Q: How can a small protein grip a surface that mixes the backbone hydrogen-bonding groups of a beta strand with greasy, polar and charged side chains? That is the problem on ribonuclease HI.

The target sequence: MKSINAYTDGSCLGNPGPGGWAVLLRYKNNEKELVGGELDTTNNRMELMAAIMALERLSEPCQIKLHTDSQYVRQGITEWMSGWVRRGWKTAAGDPVKNRDLWERLCAATQRHMVEWCWVKAHNGDSDNERVDVLARGQAMAQRSTVASR

The starting minibinder: QEMKYKIKIEDGLLKLKVLFKKPLTSEQMEKLFKLVKKYNVQTLLQRDSEDSEESLLGVFVMKVDSDTSKEDLKKAFKKLKKFFEDLVKELQ

A model of the two together, with the target as the first chain:
């Protein structure tokens, strides 16, 4: 079973606004970057998308150390998920869970792998976390520049 | 590998929380995953990069429905405790 390190980040220039996500996958001496962007999105959605894409990119079950500095992803995974699943993806107040489409997708993707969530503090000095931050921001800017050039 | 544990019912779920004092090696992770499949438990593994001890928190979950009988709950508790006992044995 392959052992993967994944570094993920999302960025958005507004809320909502142009956004981007990035993933850096490392396996032994190999690395791969994945990037994407959306014209009208949010930071939380881009952080979720980065984690989803890191997992969905893997064609076979892997051991994966999944790094993110997203407090939104951390709280969803560690605090909210059990209640959401029990209530059929509704909050305690009975409202539909925000970003339910992406949360369900993330939940399904994590079940395919042995995932170790690695919660990272912003500005921790890790070059790989900084690299995905730059890539995600670059994708958000690319989305904004596409609109401006129209 | 040193481990501390708790078993609790939380949010309608029977949870075994295990604190691994050190990160798991790839070999230990494979042994854990085999046990996870054998006992059919849902698994959340996590660590915090700011934790100076580099400990790993595992949350292992079995569903208990509101309709779960007292007997079935006792079976689930026994199964989850056996999972932990096997985990300790495999990771020593």
């Amino acid at each position: 079973m392959k052992s993967i390190n994944a570094y993920t980040d999302g960025s958005c220039l507004g809320n909502p606004g142009p956004g981007g996500w990035a993933v850096l996958l490392r396996y032994k001496n190999n690395e791969k970057e994945l990037v994407g962007g959306e014209l009208d999105t949010t930071n939380n959605r881009m952080e979720l998308m980065a984690a989803i894409m890191a997992l969905e990119r893997l064609s076979e079950p892997c051991q994966i150390k999944l790094h993110t500095d997203s407090q939104y992803v951390r709280q969803g995974i560690t605090e909210w998920m059990s209640g959401w699943v029990r209530r059929g993806w509704k909050t305690a107040a009975g409202d539909p869970v925000k970003n339910r489409d992406l949360w369900e997708r993330l939940c399904a993707a994590t079940q395919r792998h042995m995932v170790e969530w690695c919660w990272v503090k912003a500005h921790n000095g890790d070059s790989d976390n900084e690299r995905v931050d730059v890539l995600a921001r670059g994708q958000a800017m690319a989305q904004r520049s596409t609109v401006a050039s129209r | 590998q040193e481990m501390k544990y708790k078993i609790k019912i939380e949010d309608g779920l029977l949870k075994l929380k295990v604190l691994f004092k050190k990160p798991l090696t790839s070999e230990q992770m494979e042994k854990l995953f085999k046990l996870v499949k054998k006992y059919n438990v849902q698994t959340l593994l996590q660590r915090d990069s700011e934790d100076s001890e580099e400990s790993l928190l595992g949350v292992f979950v079995m569903k208990v429905d509101s309709d779960t009988s007292k007997e079935d709950l006792k079976k689930a508790f026994k199964k989850l405790k056996k999972f932990f006992e096997d985990l300790v044995k495999e990771l020593q």

A: It has to pay for the water it displaces, by giving polar groups new partners and fitting nonpolar surfaces together. All structures and binding outcomes here are computed, not measured.

Q: Round 1 is Leu45→Ala in the binder's third strand, where leucine rests against target Glu116 and pairs backbones with target Trp117. Should I prioritize it?

A: No, predicted binding falls sharply. Alanine keeps both contacts, but binder Gln46 and Ser49 each lose a contact with target Trp119. Leucine's bulk may help seat the whole strand.

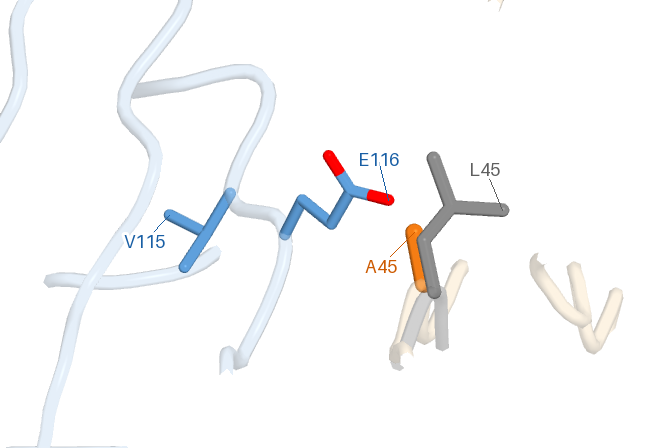
Leu45→Ala beside target Val115 and Glu116, with the old side chain gray, the new one orange and target residues blue. The close-ups each come from a single predicted structure, whose polar contacts are dashed; only those that persist from model to model count as bonds in the text.

Q: Round 2 combines Asp11→Tyr and Phe33→Asp. The loop aspartate has a backbone hydrogen bond with target Arg86; the phenylalanine, in the first helix, lies against target Met1 and Met114. Does this compromise binding?

A: Yes, severely, in the prediction. No reliable pose emerges. A charge beside two methionines is plausibly costly, but either swap could be responsible.

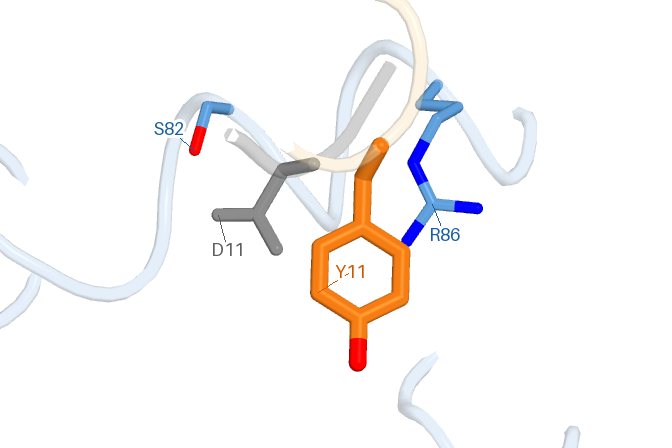
Asp11→Tyr, laid onto the earlier pose, near target Ser82 and Arg86.

Q: Round 3 is Gln46→Leu, replacing a third-strand residue that both touches and hydrogen-bonds to target Trp119. Better, worse or tie?

A: Far worse, as modelled, with no dependable placement on the target. Leucine's side chain cannot hydrogen-bond, which may be the problem.

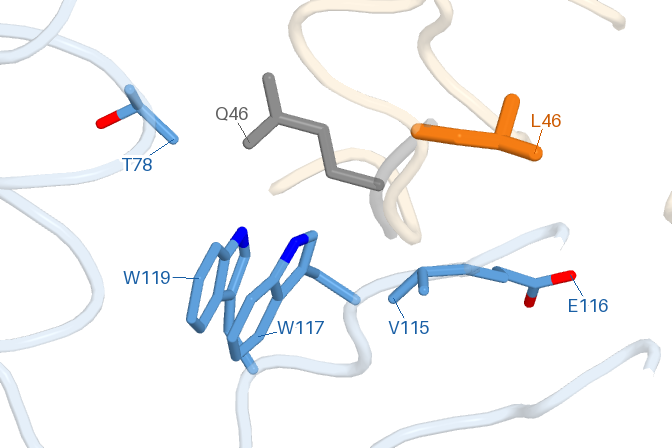
Gln46→Leu, laid onto the earlier pose, near target Thr78, Trp117 and Trp119.

Q: Round 4 pairs Ser26→Arg with Phe33→Leu in the first helix. Serine hydrogen-bonds to target Gln63, and phenylalanine covers the two target methionines. Does that hurt or help?

A: It is predicted to hurt greatly. The pose is too uncertain to read, so arginine's bulk and the missing ring both remain suspects.

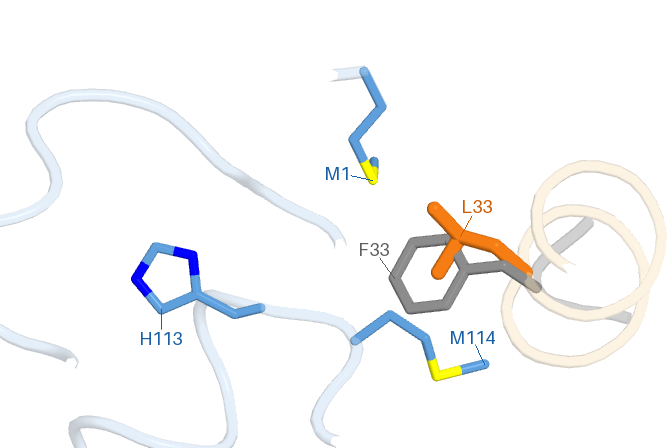
Phe33→Leu near target Met1, His113 and Met114.

Q: Round 5 is Phe60→Trp, at a fourth-strand position with no lasting target contact. How is binding affected?

A: Positively, by prediction, so this replaces the start as the running best. Tryptophan makes no steady contact either. Binder Ser55 gains a hydrogen bond to target Glu116, while several contacts lapse, including binder Arg47's salt bridge to that glutamate. The contacts don't clearly explain the gain.

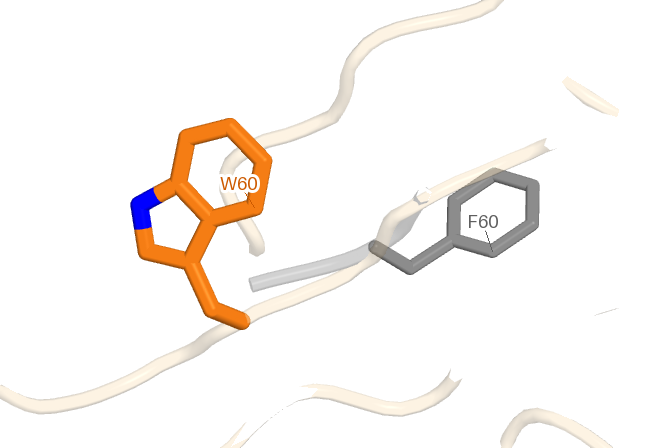
Phe60→Trp, with the old binder laid onto the new pose and no target residue close enough to draw.

Q: Round 6 is Arg47→Glu. This third-strand arginine pairs backbones with target Trp117 and Trp119, leans on target Glu116 and sits near the like charge of target Lys65. Is the swap favourable?

A: No, it is computed to be strongly unfavourable. Glutamate keeps the Trp117 pairing and touches target Cys118, but loses the Trp119 pairing, and binder Asp48 loses its salt bridge to target Arg74. Repulsion from Glu116 may unsettle the strand.

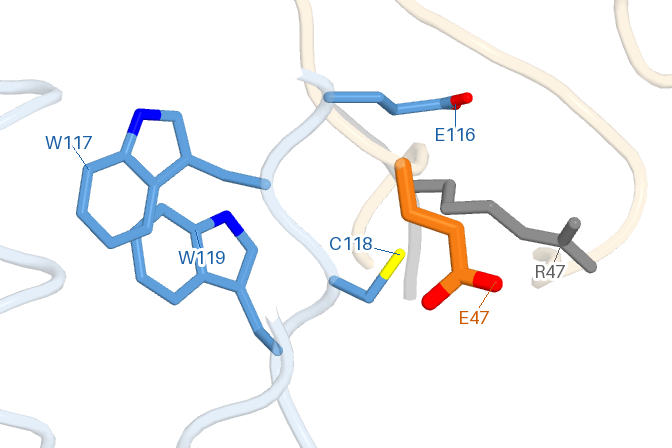
Arg47→Glu beside target Glu116, Trp117, Cys118 and Trp119.

Q: Round 7 combines Gln46→Ser and Arg47→Glu, changing two neighbours that bond to target Trp119. Is it one to prioritize?

A: No, expected binding drops steeply, and no trustworthy pose appears. The glutamate alone could account for that, so serine's effect is unclear.

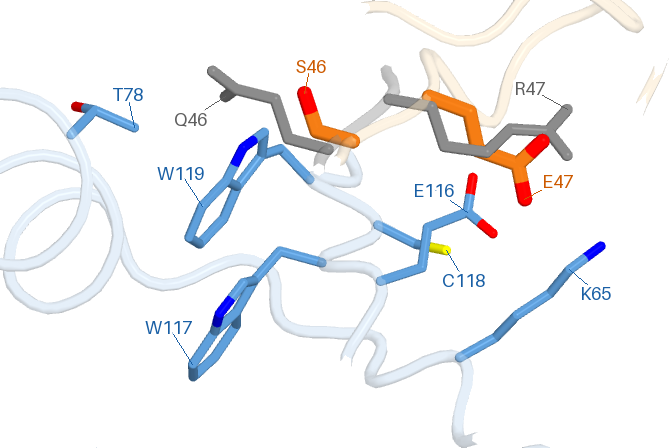
Gln46→Ser and Arg47→Glu near target Lys65, Glu116 and Trp119.

Q: Round 8 brings Ser26→Asp and Met29→Gly to the first helix. Serine bonds to target Gln63, and methionine presses on target Gln63 and Met114. Is binding compromised?

A: No, predicted binding strengthens, and both swaps join the running best. Asp26 keeps the backbone bond with Gln63 and hydrogen-bonds to target Ser3. Glycine only grazes the surface, but binder Glu30 and Phe33 now reach target Met1, and binder Leu32 meets Met114. Less bulk may let the helix settle closer, though neither swap is tested alone.

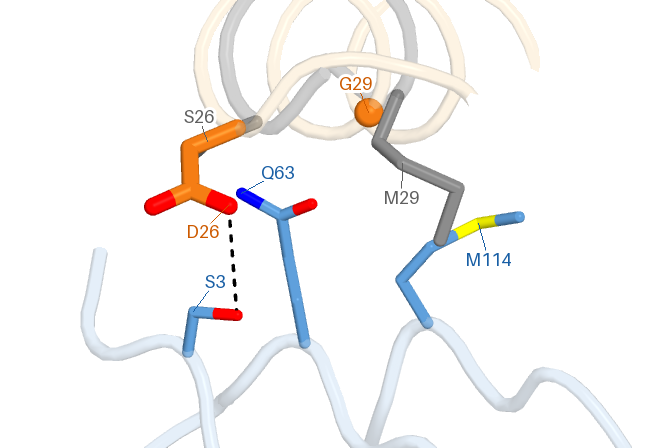
Ser26→Asp and Met29→Gly near target Ser3, Gln63 and Met114.

Q: Round 9 couples Arg47→Glu with Ser66→Asp. The arginine still pairs with target Trp117 and Trp119; the loop serine has no stable target contact. How would you tag it?

A: Much worse than the running best, by prediction. Without a credible pose, contacts offer no explanation, though the result echoes glutamate's earlier showing.

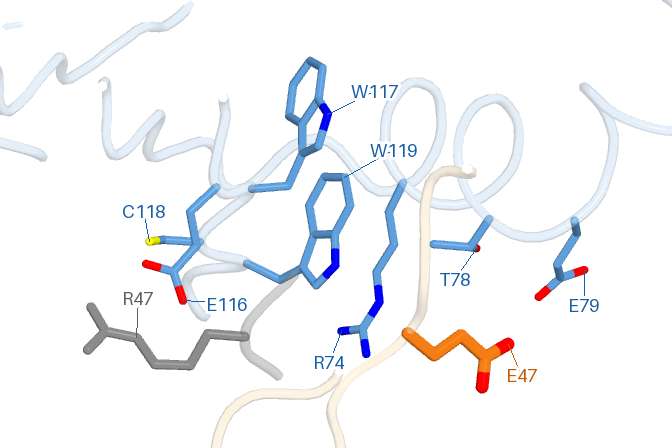
Arg47→Glu, laid onto the earlier pose, near target Arg74, Glu116 and Trp119.

Q: Round 10 is Leu44→Ala with Arg47→Met. The third-strand leucine nestles against Ile77 and Thr78 on a target helix, and the arginine holds its backbone pairing. Does this help or hurt?

A: It hurts modelled binding badly. Alanine loses hold of the helix, while methionine touches target Cys118 and pairs with target Trp117 but not Trp119. Both losses may contribute.

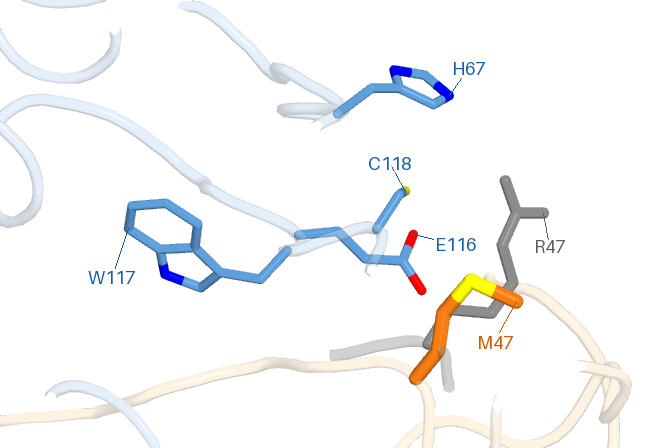
Arg47→Met near target His67, Glu116, Trp117 and Cys118.

Q: Round 11 tries Arg47→Glu alone on the running best, where arginine pairs with both target tryptophans. What happens to binding?

A: It is predicted to weaken greatly. Again glutamate meets target Cys118 and lets go of target Trp119, suggesting that the remodelled helix cannot compensate.

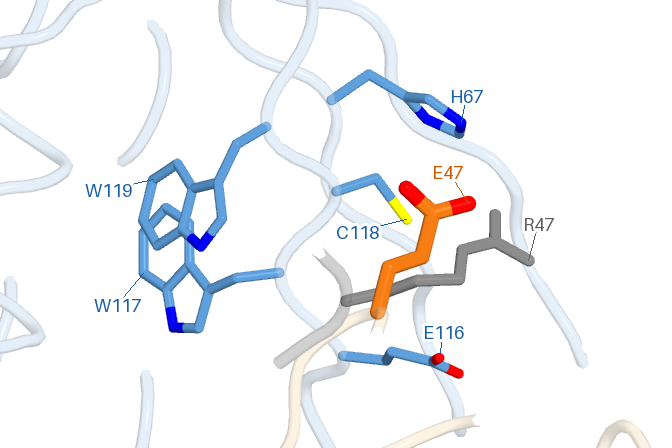
Arg47→Glu near target His67, Glu116, Cys118 and Trp119.

Q: Round 12 is Arg47→Trp, at that same backbone-paired position. Is an aromatic side chain favourable?

A: No, the prediction is highly unfavourable. Tryptophan keeps both pairings and lies against target Glu116 and Cys118, yet binder Asp26, Leu44 and Ser55 lose contacts with target Gln63, Thr78 and Glu116, respectively. Pairing alone seems insufficient; arginine's flexible, positive side chain may suit this spot better than acidic or hydrophobic ones.

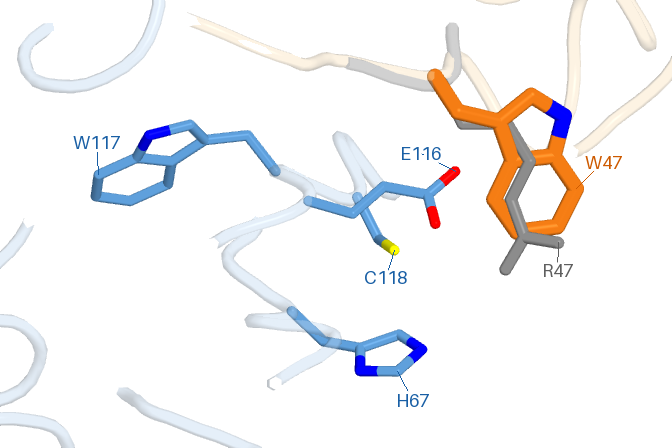
Arg47→Trp near target His67, Glu116, Trp117 and Cys118.

Q: Round 13 is Gln42→Met, where the third strand just brushes target Gln111. Should it get priority?

A: No particular reason; predicted binding is about the same, and the running best stays. Binder Glu50 gains a contact with target Val120, but methionine also only skims Gln111, probably too lightly to matter.

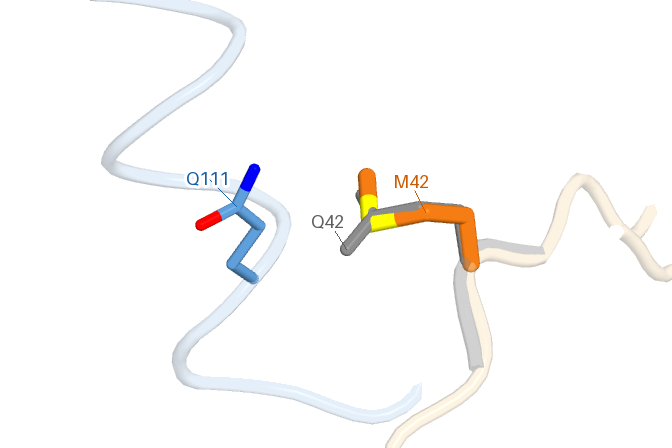
Gln42→Met beside target Gln111.

Q: Round 14 joins Leu44→Ile and Met62→Pro. The leucine touches target Ile77 and Thr78; the loop methionine has no persistent target contact. Do they compromise binding?

A: They don't; computed binding improves, and both enter the running best. Isoleucine keeps only Ile77, and proline has no steady partner. Binder Phe33, Glu50 and Asp65 gain contacts with target Arg112, His67 and Arg86, respectively. Isoleucine suits strands and proline stiffens loops, so either might steady the binder.

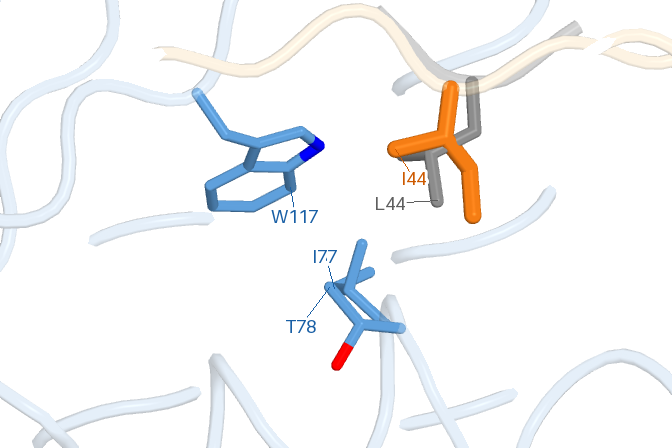
Leu44→Ile near target Ile77, Thr78 and Trp117.

Q: Round 15 is Arg47→Glu with Phe84→Tyr. The arginine now adds a salt bridge with target Glu116 to its backbone pairing; the second-helix phenylalanine has no regular target contact. Better, worse or tie?

A: Worse, as predicted. The salt bridge and the pairing with target Trp119 disappear, as do binder Asp26's bonds to target Ser3 and Gln63. Tyrosine finds no steady partner, leaving glutamate the likelier cause.

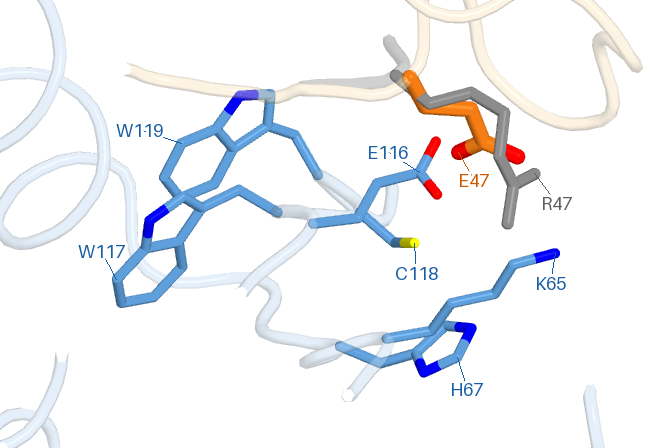
Arg47→Glu near target Lys65, Glu116 and Trp119.

Q: Round 16 applies Gln46→Ser and Arg47→Glu to this running best, where glutamine bonds to target Trp119 and arginine bridges to target Glu116. Does the pair hurt or help here?

A: It hurts predicted binding severely. Serine touches target Trp117 and Trp119 without the hydrogen bond. Glutamate retains backbone bonds to both but loses the salt bridge, and target Arg74 trades binder Asp48 for Glu50. The lost polar contacts probably outweigh the gains.

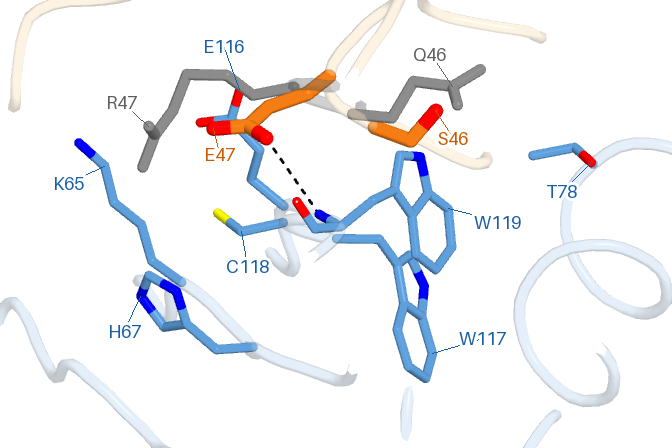
Gln46→Ser and Arg47→Glu near target Glu116, Trp117 and Trp119.

Q: Which design is best overall?

A: The one from round 14, carrying Ser26→Asp, Met29→Gly, Leu44→Ile, Phe60→Trp and Met62→Pro. It is predicted to bind far better than the start, with a confidently modelled interface.

Its sequence: QEMKYKIKIEDGLLKLKVLFKKPLTDEQGEKLFKLVKKYNVQTILQRDSEDSEESLLGVWVPKVDSDTSKEDLKKAFKKLKKFFEDLVKELQ

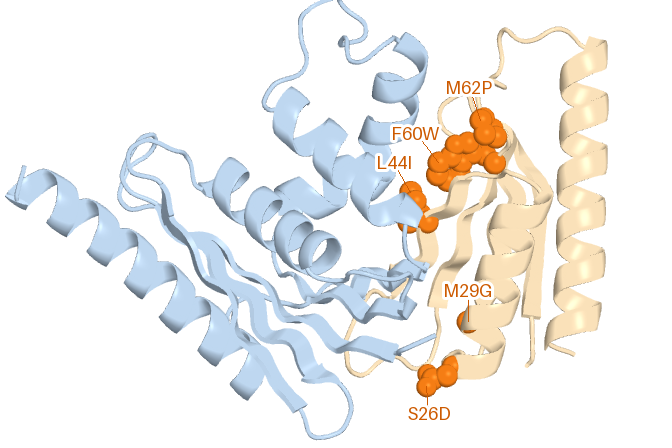
The final complex, with the target pale blue, the binder pale orange and side chains that differ from the start as orange spheres.

Q: What does this target want from a binder?

A: The predictions favour a binder strand paired with target Trp117 and Trp119. Along it, they prefer a branched hydrophobic residue at 44 against target Ile77, leucine's bulk at 45, a hydrogen-bonding glutamine at 46 and arginine at 47 near target Glu116. On the binder's first helix, they favour aromatic Phe33 over target Met1 and Met114, and Asp26 together with tiny Gly29, though that evidence, like the evidence at 44, comes from paired swaps. Positions without direct contact can matter too, as binder Trp60 suggests. They argue against trimming position 45 to alanine, putting leucine at 46, or giving 47 an acidic or hydrophobic side chain.